Side-chain recognition between a nanobody and a bacterial DNA glycosylase

The target was a bacterial protein of the TDG/mug DNA glycosylase family.

Target sequence: MEARDEGMPVRGRTPRPSKEELEAARDKVVPDLVAEGLDVLFCGINPGLISGSLGHHFANPGTRFWPALHGSGLTPRRVWPDEEDLLLSLGLGITNVVARTTAQADELSREEITRGGQELRRKVLRWRPRWLAVLGITAYRDAFGEPKAKVGPQAATVGSTRVWLLPNPSGRNAHWQQGELTEEFARFRRAAGIPDRSAGTR

Starting nanobody, numbered sequentially along the chain: QVQLQESGGGLVQAGGSLRLSCKASGILSDYVVYTWYRQAPGKERELVALITNNGITKTVDSVKGRFTISRDNVQNTVYLEMNNLKPEDTAVYYCNAKDVVLDAEYWGQGTQVTVSS

Backbone model:
Amino acid sequence: MEARDEGMPVRGRTPRPSKEELEAARDKVVPDLVAEGLDVLFCGINPGLISGSLGHHFANPGTRFWPALHGSGLTPRRVWPDEEDLLLSLGLGITNVVARTTAQADELSREEITRGGQELRRKVLRWRPRWLAVLGITAYRDAFGEPKAKVGPQAATVGSTRVWLLPNPSGRNAHWQQGELTEEFARFRRAAGIPDRSAGTR
Amino acid sequence: QVQLQESGGGLVQAGGSLRLSCKASGILSDYVVYTWYRQAPGKERELVALITNNGITKTVDSVKGRFTISRDNVQNTVYLEMNNLKPEDTAVYYCNAKDVVLDAEYWGQGTQVTVSS
């Protein structure tokens, strides 16, 4: 059931990067999708090789991020990685704890994750989104020093920004089925006061 | 059916100013990203600035502080105010609109900006 995961988004007919292009993507940075006035700044751990190679957030075909945004009503239709700027019209942005691309998140040192958490706080204080939505329970626990944190709203804030913890949307996350992930995103959308935007498009 | 009409281009001396306009006609949803692109001879088209219907803006670093994007919701017109122009700003400037809900993209025909030294 992974045929659609061959790296060919419908819109961006971009060929899947070669093995050589993927290796060349190590340490590349995908620019943050940020602005003042955001309702939500989503925060992943760091870019994977496909995302780093293509220069787009969540570009791995196996990711559940984009279907979860649509299914939860955060976007009016499926948005594709190469049109991520459209999220700004919806008040949504994307960043990561660590900017550099790796094949796996466990290649990141503790020091890098600590610096990443400090840099993330700086970005949030600069852009002041209403919500910071961190994508990954373990990543949040490690980066923010909150070993008991659970999915849902967090008591701590970053300046005036409220924090919500969501499951990692990776297709490799065996603890969450697509429907369960989508429902957690929908719980977040409702708590954040964002209207269901998918009502006209399903 | 949506049409974008650019205006305001022309020849200007370095250090001068121009204001580009892009008037949108036709039906657009509440979720639109308006973008100014530019393309210099022999170069790829590049994003310059964008603005959303809800007023979020983004401007590339090379023109930040010199160019300002804005929108008049009543006249459905997007502006690019270009100050302290440099010869490297010489390009055809294109207005683009992407409608998230209607899943549609529209381009203007472009307007030439030429900055003489």

The structures and binding effects described here are model predictions, and experiments might show something different.

The first trial modified the binder through V100→L, and its predicted affinity for the target rose sharply. V100, in CDR3, had rested against target P76 and L86, with a backbone hydrogen bond to R77. Leucine kept all of this and also packed against R77 and L90. Elsewhere, binder Y31 met target S89 and binder L50 met target L88. Leucine is longer than valine by one carbon, which probably let it fill more of the nonpolar space between the target's P76 loop and the helix carrying L86 and L90. This variant became the best design so far.

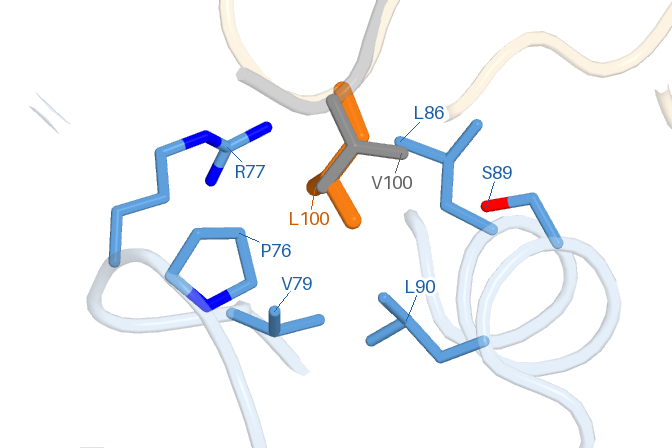
V100→L, with the old side chain in gray, the new one in orange, and target residues including P76, R77, L86 and L90 in blue. These views use one predicted model apiece and draw its polar contacts as dashes; the description keeps to bonds found in a majority of the models.

According to the prediction, L100→P made the binder much worse at holding the target. Proline still touched target P76 and L86, but lost the packing on R77 and L90 and the backbone hydrogen bond to R77. Its short ring has no amide hydrogen and restricts the backbone, which may explain these losses. The binder shifted, and a new salt bridge from its K58 to target D85 did not make up the difference. L100 was kept.

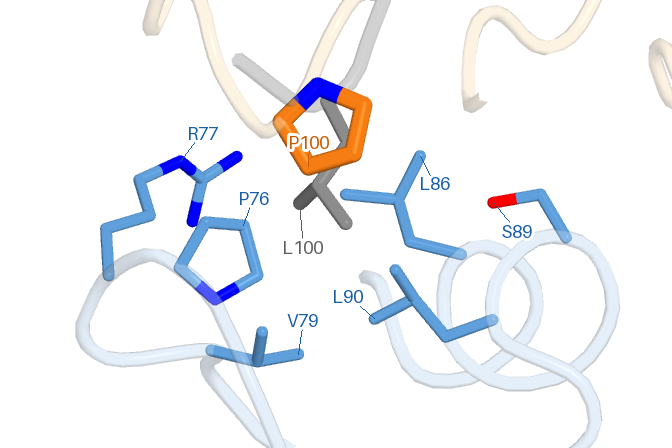
L100→P beside target P76, R77, L86 and L90.

With Y31→V/L100→I, binding was likely to be far poorer. In CDR1, valine touched target S89 and L90 as the tyrosine had. Isoleucine at 100 kept the hydrogen bond to R77 but, like the original valine, did not reach L90, and the binder again moved. Branching next to the backbone may suit this site less well than leucine's more distant fork, although either mutation could have contributed. Neither was retained.

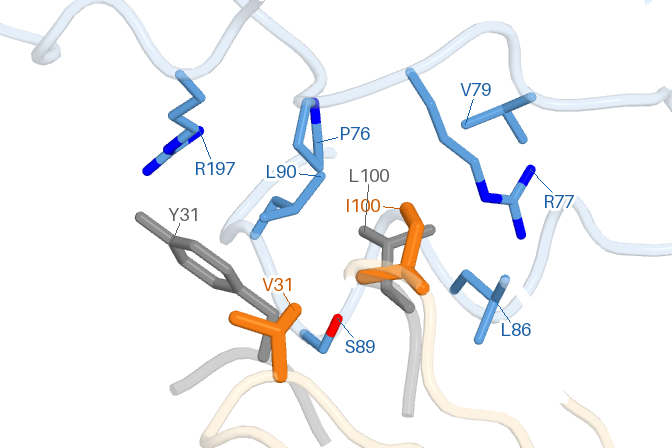
Y31→V/L100→I near target P76, R77, L86, S89 and L90.

Swapping in L102→A/D103→A left the nanobody a stronger predicted binder. Position 102 of CDR3 had no lasting contact with the target before or after. Binder D103 had formed salt bridges with target R11 and R77, but also lay near the negatively charged E83. Alanine only grazed R77, and as the pose adjusted, binder L100 stopped packing on that residue. Exposed salt bridges often yield little once the loss of hydration is paid for, so relief of the repulsion may have mattered more. The two effects were not separated, and both alanines entered the best design so far.

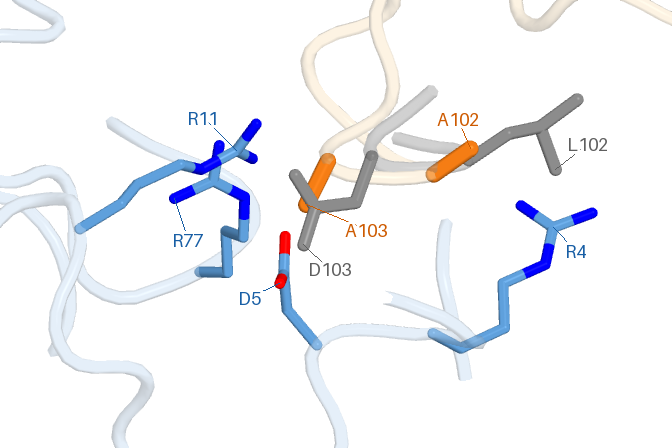
L102→A/D103→A with target R4, D5, R11 and R77.

When the binder was modified through V33→P/I56→V, its computed affinity fell steeply. V33 in CDR1 had packed on target L86, and I56 in CDR2 on G37 and L88. The variant could not be placed reliably on the target, so its contacts were unknown. Proline may have disturbed the strand leaving CDR1, or the shorter valine may have covered L88 less well. The pair was discarded.

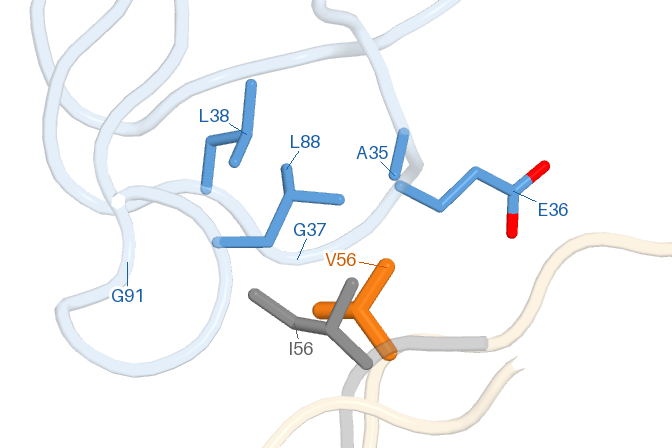
I56→V near target G37, L38 and L88, with the variant laid onto the earlier design's pose.

The prediction for V101→I was a binder no better or worse at holding the target. This CDR3 valine had only brushed target P76, whereas isoleucine packed against both P76 and T201. The pose moved, with binder L100 regaining target R77 and binder I56 losing target G37. These changes may have offset one another, and V101 stayed for the next trial.

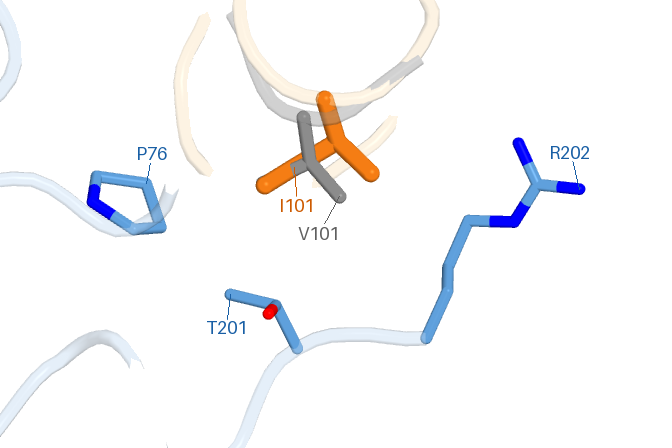
V101→I beside target P76, T201 and R202.

If K98→T/L100→F was introduced, binding was expected to be much poorer. K98 in CDR3 had lain against target L86, next to the patch occupied by binder L100, and the variant had no dependable binding pose. Threonine lacks the long aliphatic stem of lysine, and a rigid phenyl ring may not fit where leucine did. Either could have been responsible, and both were dropped.

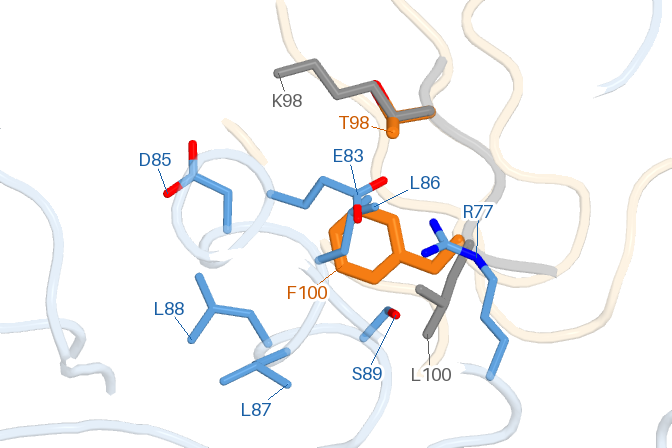
K98→T/L100→F near target R77, D85, L86 and S89, with the variant laid onto the earlier design's pose.

Substituting I56→L/V101→L gave a far weaker predicted binder. Binder L56 touched target G37 and L88 just as isoleucine had, and binder L101 sat more firmly on target P76 than valine had. The contacts did not explain the decline. Both positions had lost a side chain branched next to the backbone, so local conformation might have been involved. The best design so far was unchanged.

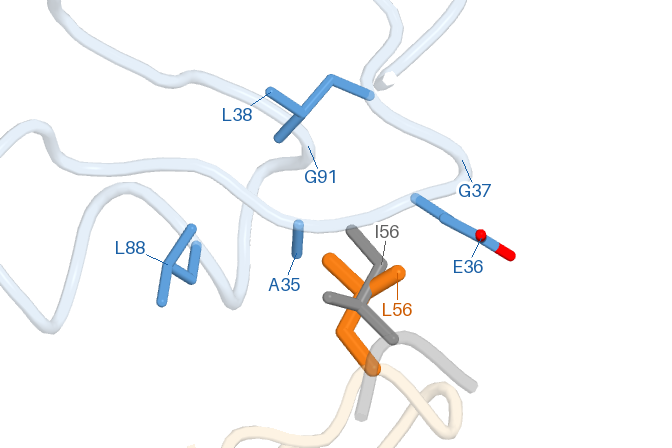
I56→L, from the I56→L/V101→L variant, beside target G37, L38 and L88.

The next trial altered the binder through K98→V, and modelled affinity dropped greatly. The lysine had packed on target L86, but with valine no convincing complex emerged. As this was the only mutation, it showed that a nonpolar side chain was not sufficient here. Lysine's reach, its positive charge close to the target's acidic D85, or both, were probably needed, and it was kept.

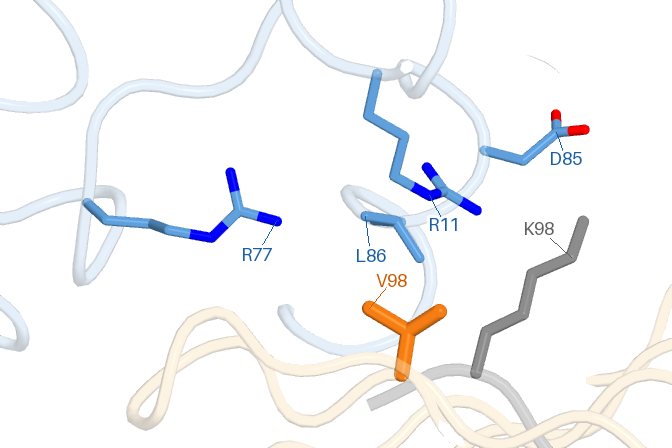
K98→V with target R11, R77, D85 and L86.

By the prediction, L100→Y/Y106→F made the binder much worse at holding the target. Y106, at the end of CDR3, had made no persistent target contact, while L100 had engaged target P76, R77, L86 and L90. The variant's position on the target was uncertain. A bulky, polar-tipped ring in the leucine's place was the more obvious suspect, though an indirect effect of F106 could not be excluded. Neither mutation went forward.

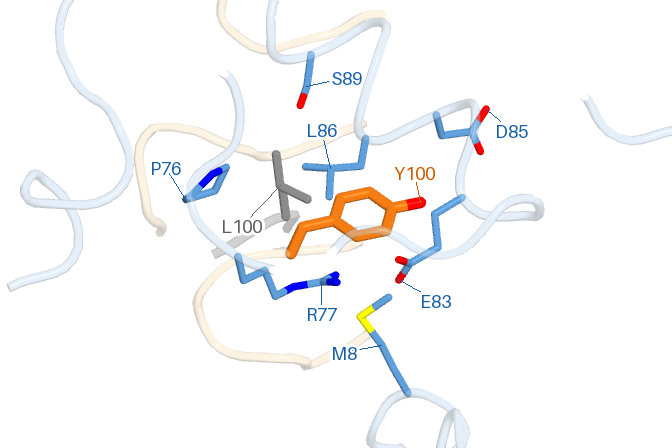
L100→Y near target P76, R77, L86 and S89.

With K98→Q, binding was likely to be poorer. Glutamine still packed on target L86, while binder L100 regained target R77 and binder I56 lost target G37. The decline was smaller than with valine, which suggested that a long, flexible side chain did part of lysine's job. The remainder may have depended on charge, given the nearby target E83 and D85. K98 again remained.

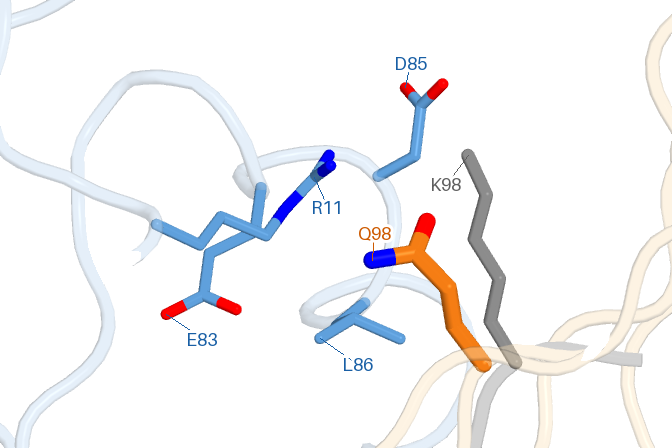
K98→Q beside target E83, D85 and L86.

Swapping in L100→S/A102→L left a much weaker binder in the model, and one without a well-defined pose. Binder position 102 merely returned to a leucine that had been compatible with a defined complex earlier. Serine at 100, however, was small and polar, and probably could not cover target P76, L86 and L90. It was the likelier cause, though it was not tested alone, and the pair was set aside.

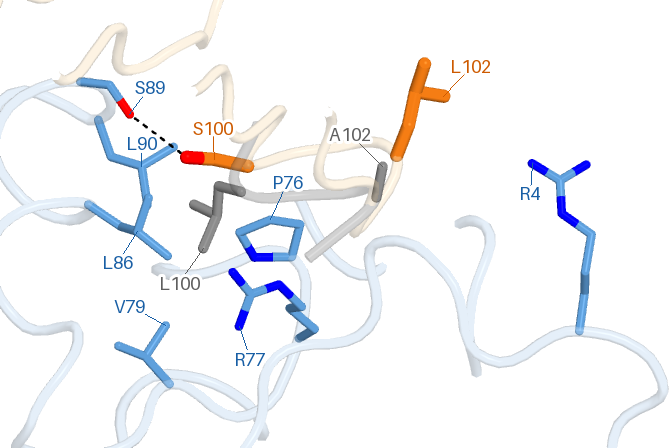
L100→S/A102→L with target P76, R77, L86 and L90.

Through T57→F/V101→I, the binder's predicted affinity rose. T57 in CDR2 had only skimmed target A35. F57 instead packed against target E36, and the backbones of the two residues formed a hydrogen bond. Binder I101 settled on target P76, while binder V33 gained target S89 and binder I56 gained target G91. Because V101→I alone had been neutral in the same design, the gain pointed to F57, possibly helped by I101. The ring may have steadied CDR2 against the target loop so that the backbones could pair. Both mutations joined the best design so far.

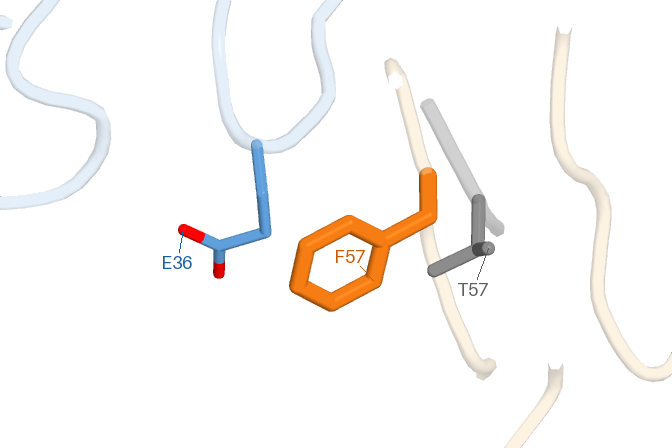
T57→F beside target E36.

According to the prediction, Y31→N left the binder about as good at holding the target. The CDR1 tyrosine had packed on target P76, S89 and L90, whereas asparagine made only glancing contact with S89 and L90. Binder I56 also lost its packing on target L88. The contacts did not account for the unchanged outcome, but the aromatic ring appeared to be dispensable. With nothing gained, Y31 was retained.

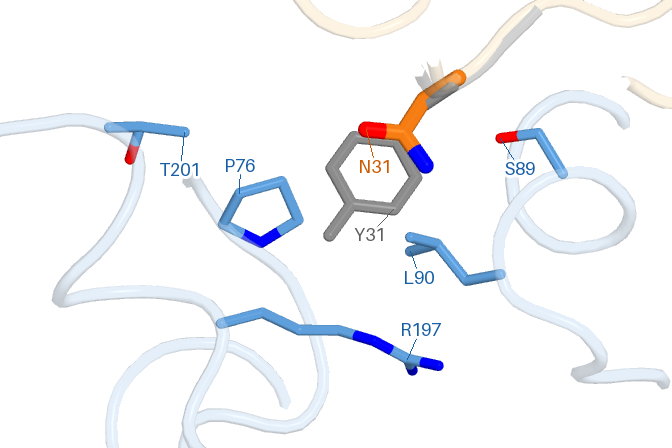
Y31→N near target P76, S89 and L90.

If F57→G/L100→W was made, binding was expected to be far poorer. No reliable pose was obtained. Glycine removed the ring that had lain on target E36 and probably loosened CDR2, while tryptophan put a very large side chain where leucine had met target P76, L86 and L90. The two contributions could not be told apart, and neither mutation was kept.

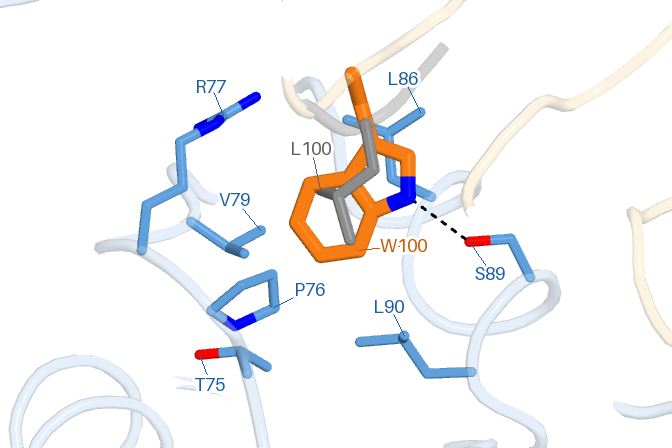
L100→W with target P76, R77, L86 and L90.

The best design overall carried T57→F/V100→L/V101→I/L102→A/D103→A. It was predicted to bind far better than the starting nanobody, and its interface was modelled with confidence.

Final sequence: QVQLQESGGGLVQAGGSLRLSCKASGILSDYVVYTWYRQAPGKERELVALITNNGIFKTVDSVKGRFTISRDNVQNTVYLEMNNLKPEDTAVYYCNAKDLIAAAEYWGQGTQVTVSS

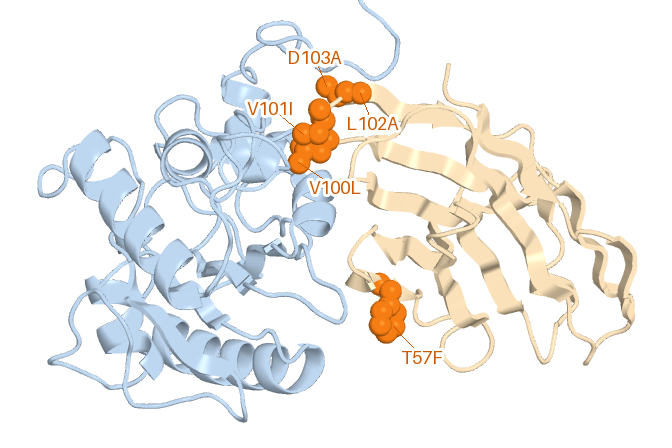
The whole final complex, with the target in pale blue, the binder in pale orange, and side chains that differ from the start as orange spheres.

Overall, the predictions favored a binder that covered the target's helical L86, L88, S89 and L90 while holding the loops on either side. Binder position 100 did best as leucine, packed against target P76, L86 and L90 with its backbone bonded to R77. Valine and proline were inferior there, as was every combination containing isoleucine, serine or an aromatic residue at that position. Binder position 98 favored a long, positive lysine over glutamine and especially valine. In the final model it lay on target L86 and formed a salt bridge with D85.

The rest of the helix was covered by binder V33, L50, T52 and I56, and paired mutations that replaced V33 or I56 fared badly. Phenylalanine at binder position 57 was favored against target E36. Binder positions 31 and 101 were more forgiving, accepting tyrosine or asparagine and valine or isoleucine, respectively. Alanines at 102 and 103 were preferred as a pair, even at the cost of salt bridges. The predictions thus favored well-fitted nonpolar packing and backbone hydrogen bonds, and argued against removing K98 or changing the size or shape of L100.